How can a binder grip a surface that mixes a charged arginine, greasy side chains and loops with exposed backbone? Each calls for a different kind of partner, and all sit close together on this target, a bacterial glutaredoxin domain-containing protein. The binder is a nanobody of 122 residues, numbered sequentially rather than by an antibody scheme. However plausible they seem, the structures and binding effects here are computed, not measured.

Target sequence: MTQPKQYIIYSTPTCGYCRLLKDWLTEQGVAFENVDVAMDPKRGQEMIQKTGQMGVPVSLITLADNREEIILGFDQRRIAALLGLPR

Starting nanobody: QVQLQESGGGLVQAGGSLRLSCAVSGSPVSSYVNDWYRQAPGKQRELVASLFRDGNTAYADSVKGRFTITRDNAKNTVYLQMNSLKPEDTAVYYCHANESGGGFILLGSYYWGQGTQVTVSS

Here is the predicted structure of the unmutated complex.
Amino acid sequence: MTQPKQYIIYSTPTCGYCRLLKDWLTEQGVAFENVDVAMDPKRGQEMIQKTGQMGVPVSLITLADNREEIILGFDQRRIAALLGLPR
Amino acid sequence: QVQLQESGGGLVQAGGSLRLSCAVSGSPVSSYVNDWYRQAPGKQRELVASLFRDGNTAYADSVKGRFTITRDNAKNTVYLQMNSLKPEDTAVYYCHANESGGGFILLGSYYWGQGTQVTVSS
């Protein structure tokens, strides 16, 4: 497993996929910062500008080599591949 | 417009069963992540169960093995089957829906029911 330099999750408290993602990352020992876009409209607009869409969760990942990756949804296979986690 | 209406609550003795219904109007229930929440007096609202578009489910630890969330697309209704009820299950139960895509829900497209009371006597 490769820890990212930063992992930001844009989410809302009542988002089921957001809960699944956070539970899975916690189980895998991956640290992340949660951004509640229902309570922070500016961070919600930031997400929409970065992704061109209004869905959550959104993962903004800065990898150890400083590459930034943006992933829409609980895309477990893709996130696991980026971080070297079990599939 | 989308509306959620709960029914099926009531008074039941410990060890008994109830089935809650959440009728969805104005949109296909299959377009949503469907949840049940509950709120006991003096406590914060807590997630009880979720049913995802792919049929996957998630449950709070306190209800695993006793409660089952299901969906009937033909009746456009979400159910919560509650077995082996305990006094600690006493709460107002709310259904909740988020419109969803593949692995995500859409911001601003969520709905709450008004709640149904479940009271479990010892």

At the start, the binder's Asp35, Tyr37, Leu47 and Ser50 surround target Arg19, while its Val33 and Phe52 rest against the same helix. Its CDR3 loop forms backbone hydrogen bonds with target Met54, Val56 and Phe74. This design is the current lead until a variant improves on it.

## Variant 1: S50L

Is the binder with S50L, in CDR2, predicted to be weaker or stronger?

Result: Much weaker. Ser50 hydrogen-bonds to target Arg19, and with leucine there the binder has no reliable pose. Leucine lacks the hydroxyl and probably crowds the arginine as well.

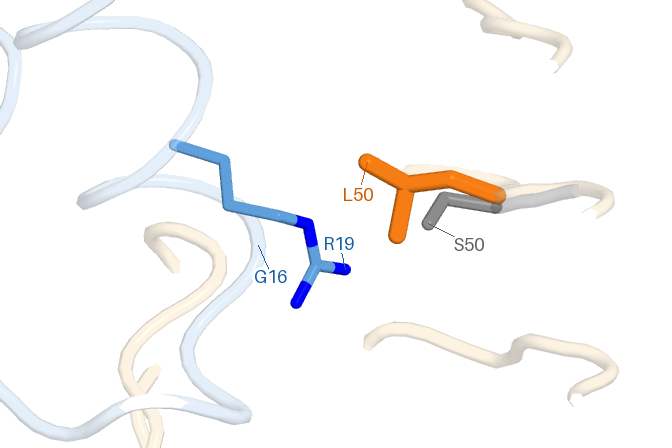
S50L laid onto the earlier pose near target Gly16 and Arg19, with the old side chain gray, the new one orange and target residues blue. Dashes in these pictures mark polar contacts in a single prediction; the text counts only contacts that most of the models share.

## Variant 2: L107F

Would you label L107F, in CDR3, a gain, a loss or neutral for binding?

Result: A large predicted loss. Leu107 nestles against target Val37, Met54 and Val56 and pairs its backbone with Met54. The variant cannot be placed with confidence, which suggests that a rigid ring is too bulky for this hydrophobic patch.

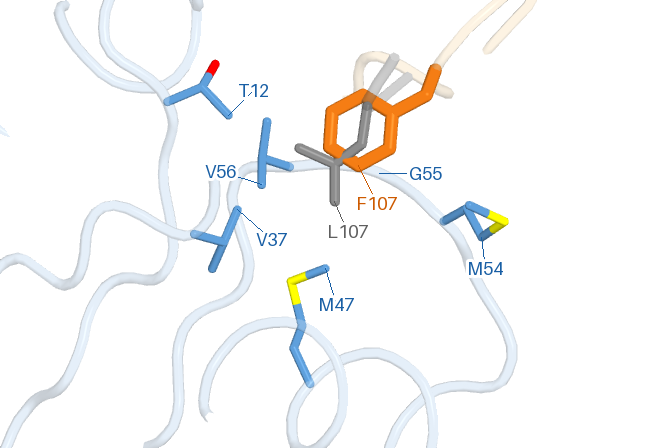
L107F beside target Val37, Met54 and Val56.

## Variant 3: N56S

What is your best estimate: does N56S, in CDR2, strengthen, weaken or preserve binding?

Result: It weakens binding greatly, by this prediction. Asn56 only grazes target Leu20, yet the serine variant has no dependable pose. So slight a contact does not explain the loss.

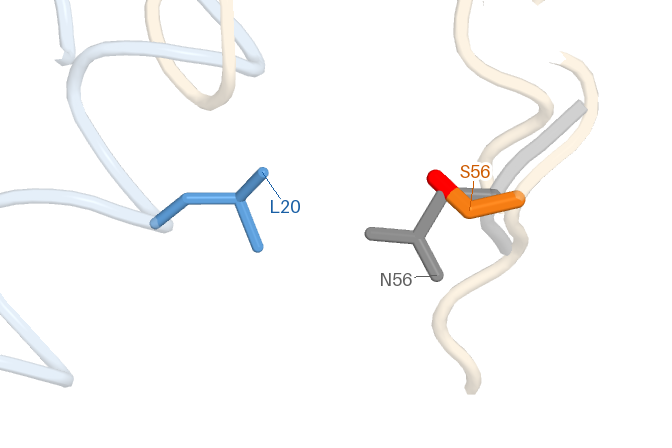
N56S laid onto the earlier pose, near target Leu20.

## Variant 4: F104I

Can the F104I variant, altered in CDR3, out-bind the current lead?

Result: No, it is predicted to fall far short. Phe104 lies against target Gly55 and Leu72, whereas isoleucine leaves the binder's placement uncertain. Glycine exposes its backbone, which a flat ring may cover better than a branched chain can.

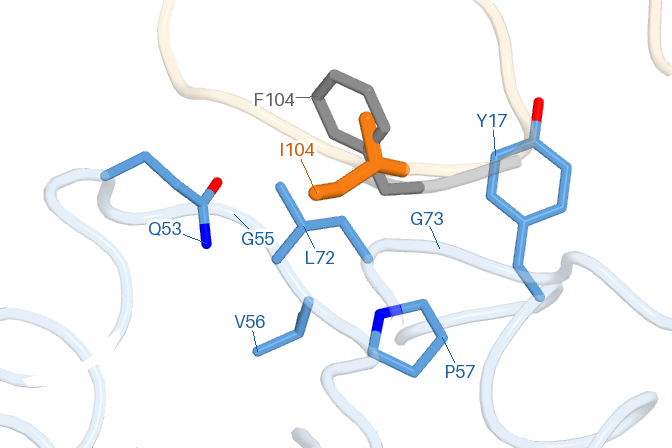
F104I with target Gly55, Leu72 and their neighbors.

## Variant 5: I105V

Weaker or stronger: what do you expect of I105V, in CDR3?

Result: Much stronger in the prediction, so this variant becomes the current lead. Ile105 packs against target Cys15 and Val56. Valine, one carbon smaller, keeps the Cys15 contact and the backbone hydrogen bond to Val56 but gives up the Val56 packing. The smaller side chain may let the loop settle with less strain.

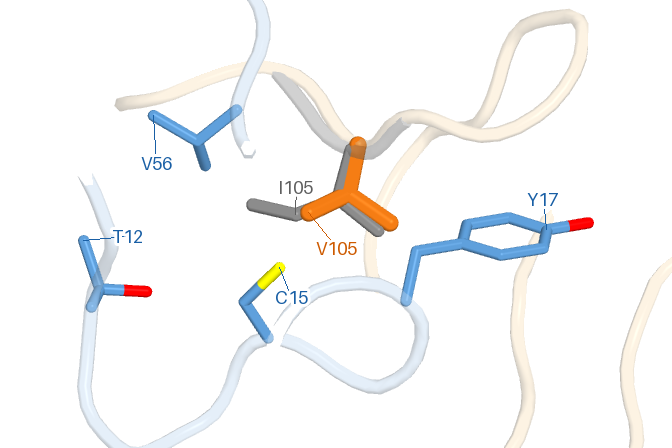
I105V among target Thr12, Cys15, Tyr17 and Val56.

## Variant 6: F104M

Is F104M a gain, a loss or neutral for binding?

Result: A large computed loss. In the current lead, Phe104 leans on target Leu72, and with methionine no convincing pose emerges. Since both isoleucine and methionine fail here, hydrophobicity alone seems insufficient.

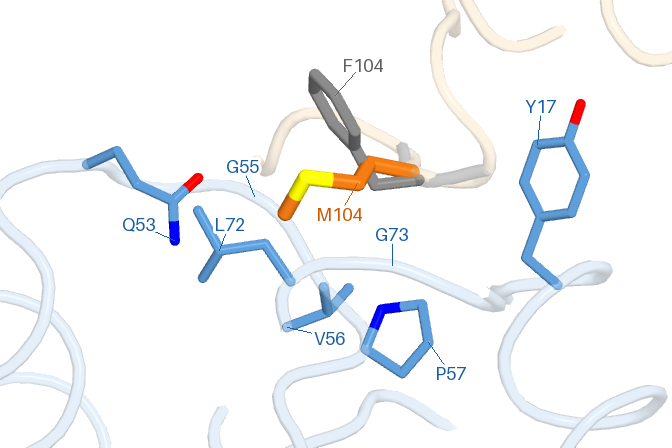
F104M near target Gly55, Pro57 and Leu72.

## Variant 7: R53P

Would you estimate that R53P, in CDR2, strengthens, weakens or preserves binding?

Result: It strengthens predicted binding, and joins I105V in the current lead. Arginine and proline both merely brush target Tyr17, although binder Val105 now packs against that ring. Proline restricts the backbone and may steady CDR2, but its own contacts do not explain the gain.

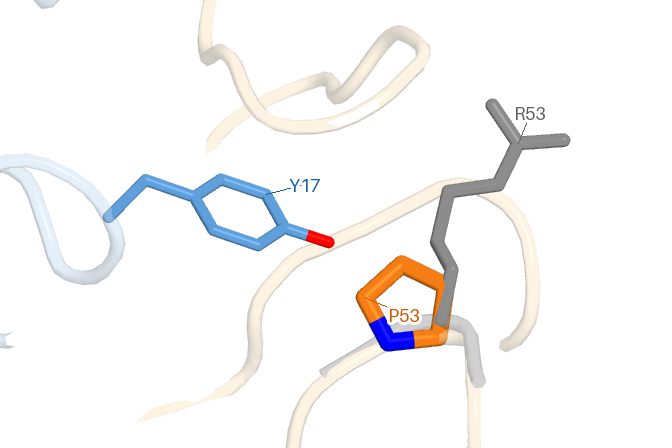
R53P next to target Tyr17.

## Variant 8: V105H

Can V105H bind more tightly than the current lead?

Result: No, its modelled binding falls far short. Histidine retains valine's contacts with target Cys15, Tyr17 and Val56 and adds a hydrogen bond to the Tyr17 backbone. Binder Ser100 also gains packing against target Tyr17, as does binder Phe104 against target Gln53 and Val56. These additions do not account for the loss. Perhaps burying a larger, polar ring costs more than they repay.

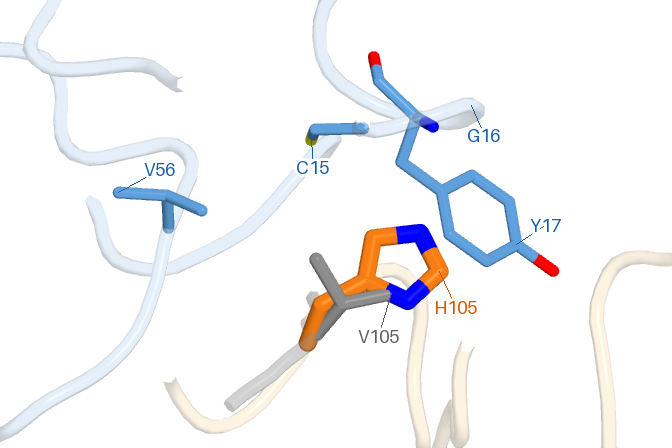
V105H among target Cys15, Gly16, Tyr17 and Val56.

## Variant 9: Y110E

Does Y110E, in CDR3, make the binder weaker or stronger?

Result: Stronger, as computed, and the current lead now carries R53P/I105V/Y110E. Tyr110 has no consistent contact with the target, whereas glutamate hydrogen-bonds to target Thr14. A carboxylate is a good acceptor, so this bond plausibly explains the gain, even though binder Val105 loses its packing against target Tyr17.

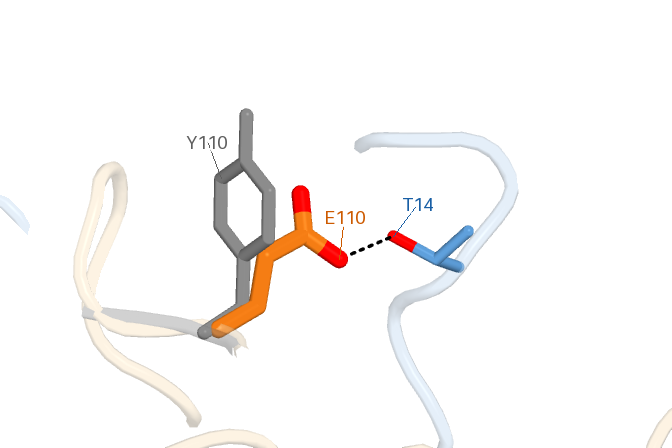
Y110E beside target Thr14.

## Variant 10: G103N

Gain, loss or neutral: how would you label G103N, in CDR3?

Result: Neutral for predicted binding, so it is not kept. Asparagine preserves glycine's backbone hydrogen bond with target Phe74 and adds packing against Gly73 and Phe74. Target Tyr17 also picks up a hydrogen bond from the backbone of binder Gly102 and contact with binder Val105. There seems to be room for a side chain, but the extra contacts bring no clear benefit.

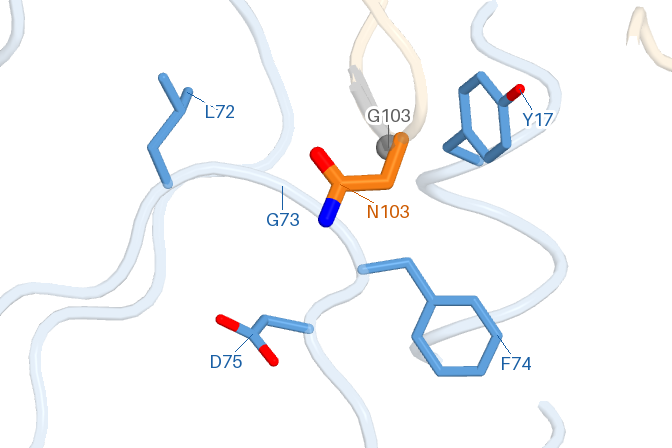
G103N near target Tyr17, Gly73 and Phe74.

## Variant 11: L107K

By your estimate, does L107K strengthen, weaken or preserve binding?

Result: It weakens it sharply, according to the prediction. Lysine keeps the backbone bond to target Met54 and still touches Val37, but loses leucine's packing against Met54 and Val56. A charged tip probably suits these nonpolar neighbors poorly.

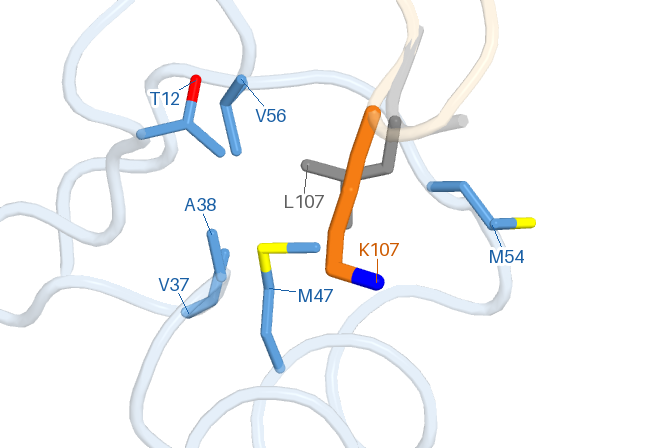
L107K with target Val37, Met47, Met54 and Val56.

## Variant 12: L107V

Can the L107V variant out-bind the current lead?

Result: No, the prediction is a tie, and leucine stays. Valine trades packing against target Met54 for Thr12, while holding on to Val37, Val56 and the backbone bond with Met54. Taken with phenylalanine and lysine, this points to a patch that prefers a modest aliphatic side chain.

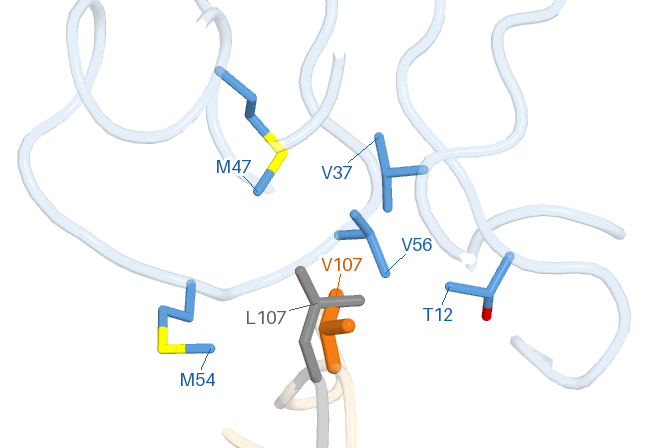
L107V among target Thr12, Val37, Met54 and Val56.

## Variant 13: L106V

Weaker or stronger: the binder with L106V, in CDR3?

Result: Neither, as modelled, so the current lead stands. Both leucine and valine only skim target Met54 and Gly55. Although it lies between two closely engaged residues, this side chain probably contributes little.

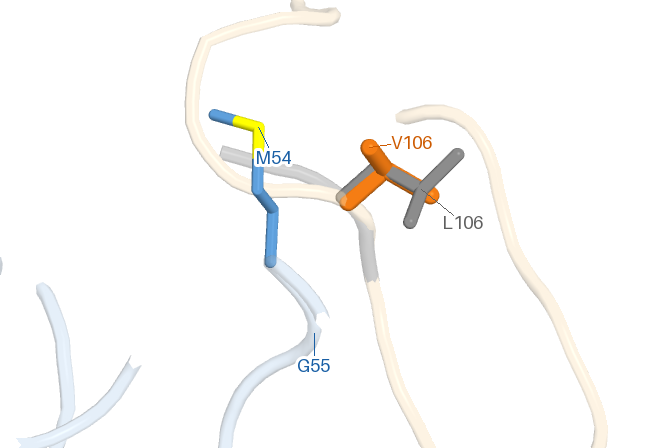
L106V beside target Met54 and Gly55.

## Variant 14: N98R

Should N98R, in CDR3, count as a gain, a loss or neutral?

Result: A large loss in predicted binding. Asn98 makes only glancing contact with target Thr14 and Cys15, and the arginine variant finds no trustworthy pose. A long, positive side chain may not fit here, or may be repelled by target Arg19.

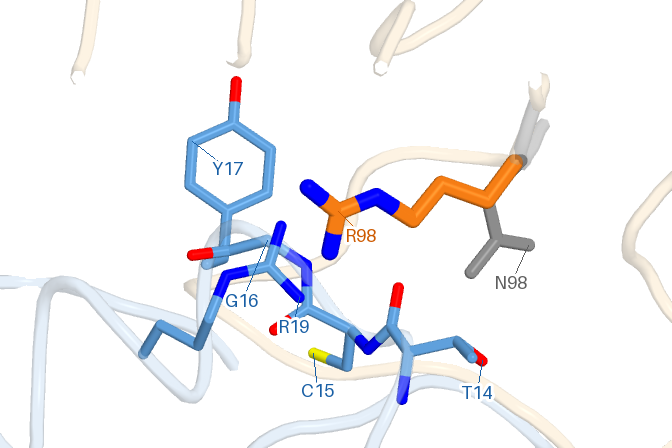
N98R laid onto the earlier pose, near target Thr14, Cys15 and Arg19.

## Variant 15: N98Q

What is your estimate for N98Q: is binding strengthened, weakened or preserved?

Result: Preserved, by this prediction, and Asn98 stays. Glutamine touches target Thr14 and Cys15 just as lightly, while binder His96 loses its packing against Thr14 at no evident cost. A slightly longer amide is tolerated, which suggests that arginine's trouble lies in its charge or greater size.

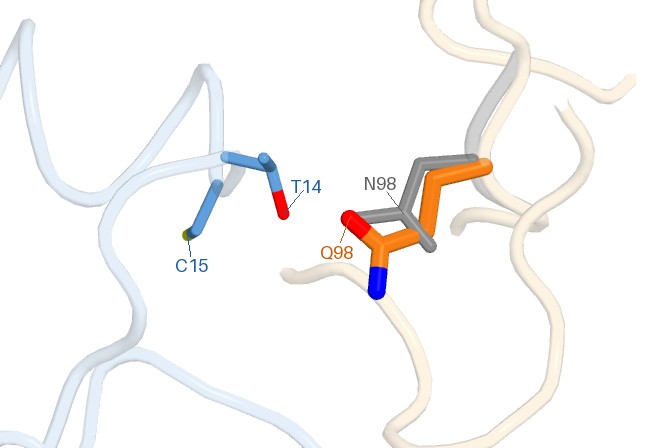
N98Q next to target Thr14 and Cys15.

## Variant 16: F104Y

Can F104Y bind better than the current lead?

Result: No, it is predicted to tie, and phenylalanine remains. Tyrosine rests on target Gly55 and Leu72 as phenylalanine does, though binder His96 again loses contact with target Thr14. Set beside isoleucine and methionine, this suggests that the aromatic ring is what matters.

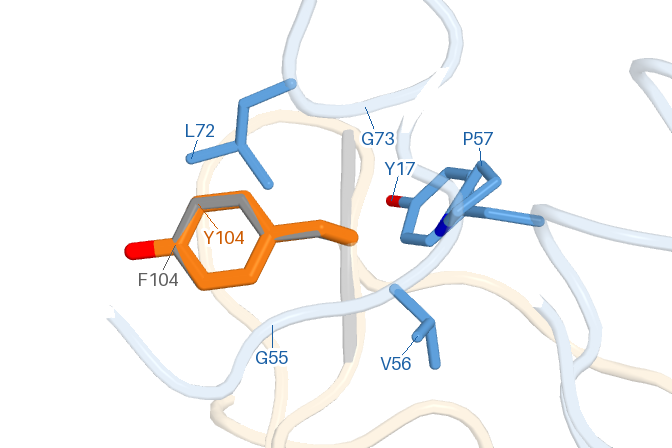
F104Y with target Gly55, Leu72 and surrounding residues.

## What this target wants

The best design overall carries R53P/I105V/Y110E. Its interface is modelled with confidence, and it is predicted to bind far better than the starting nanobody.

Final sequence: QVQLQESGGGLVQAGGSLRLSCAVSGSPVSSYVNDWYRQAPGKQRELVASLFPDGNTAYADSVKGRFTITRDNAKNTVYLQMNSLKPEDTAVYYCHANESGGGFVLLGSEYWGQGTQVTVSS

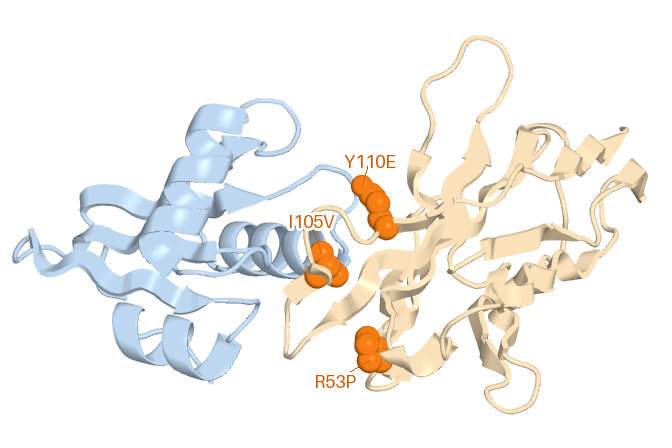
The whole final complex, with the target pale blue, the binder pale orange and the side chains of R53P/I105V/Y110E as orange spheres.

At the target's helix, the predictions favor polar partners for Arg19: a salt bridge from binder Asp35 and hydrogen bonds from Tyr37 and Ser50, with Leu47 packed alongside. Binder Val33 and Phe52 cover target Tyr17. Of these binder positions only 50 is tested, and leucine fares badly there.

Along the target's loops, they favor a CDR3 that keeps its backbone bonds to target Met54, Val56 and Phe74. The binder does best with an aromatic ring at 104, a small valine at 105, and leucine or valine at 107. Glutamate at 110 offers a hydrogen bond to target Thr14, against which binder His96 and Trp112 also pack. In CDR2, proline is favored over arginine at 53.

The changes to avoid are isoleucine or methionine at 104, histidine at 105, phenylalanine or lysine at 107, and arginine at 98. Modest substitutions at 98, 103 and 106 leave predicted binding about the same, but N56S shows that a residue with little target contact is not always free to change.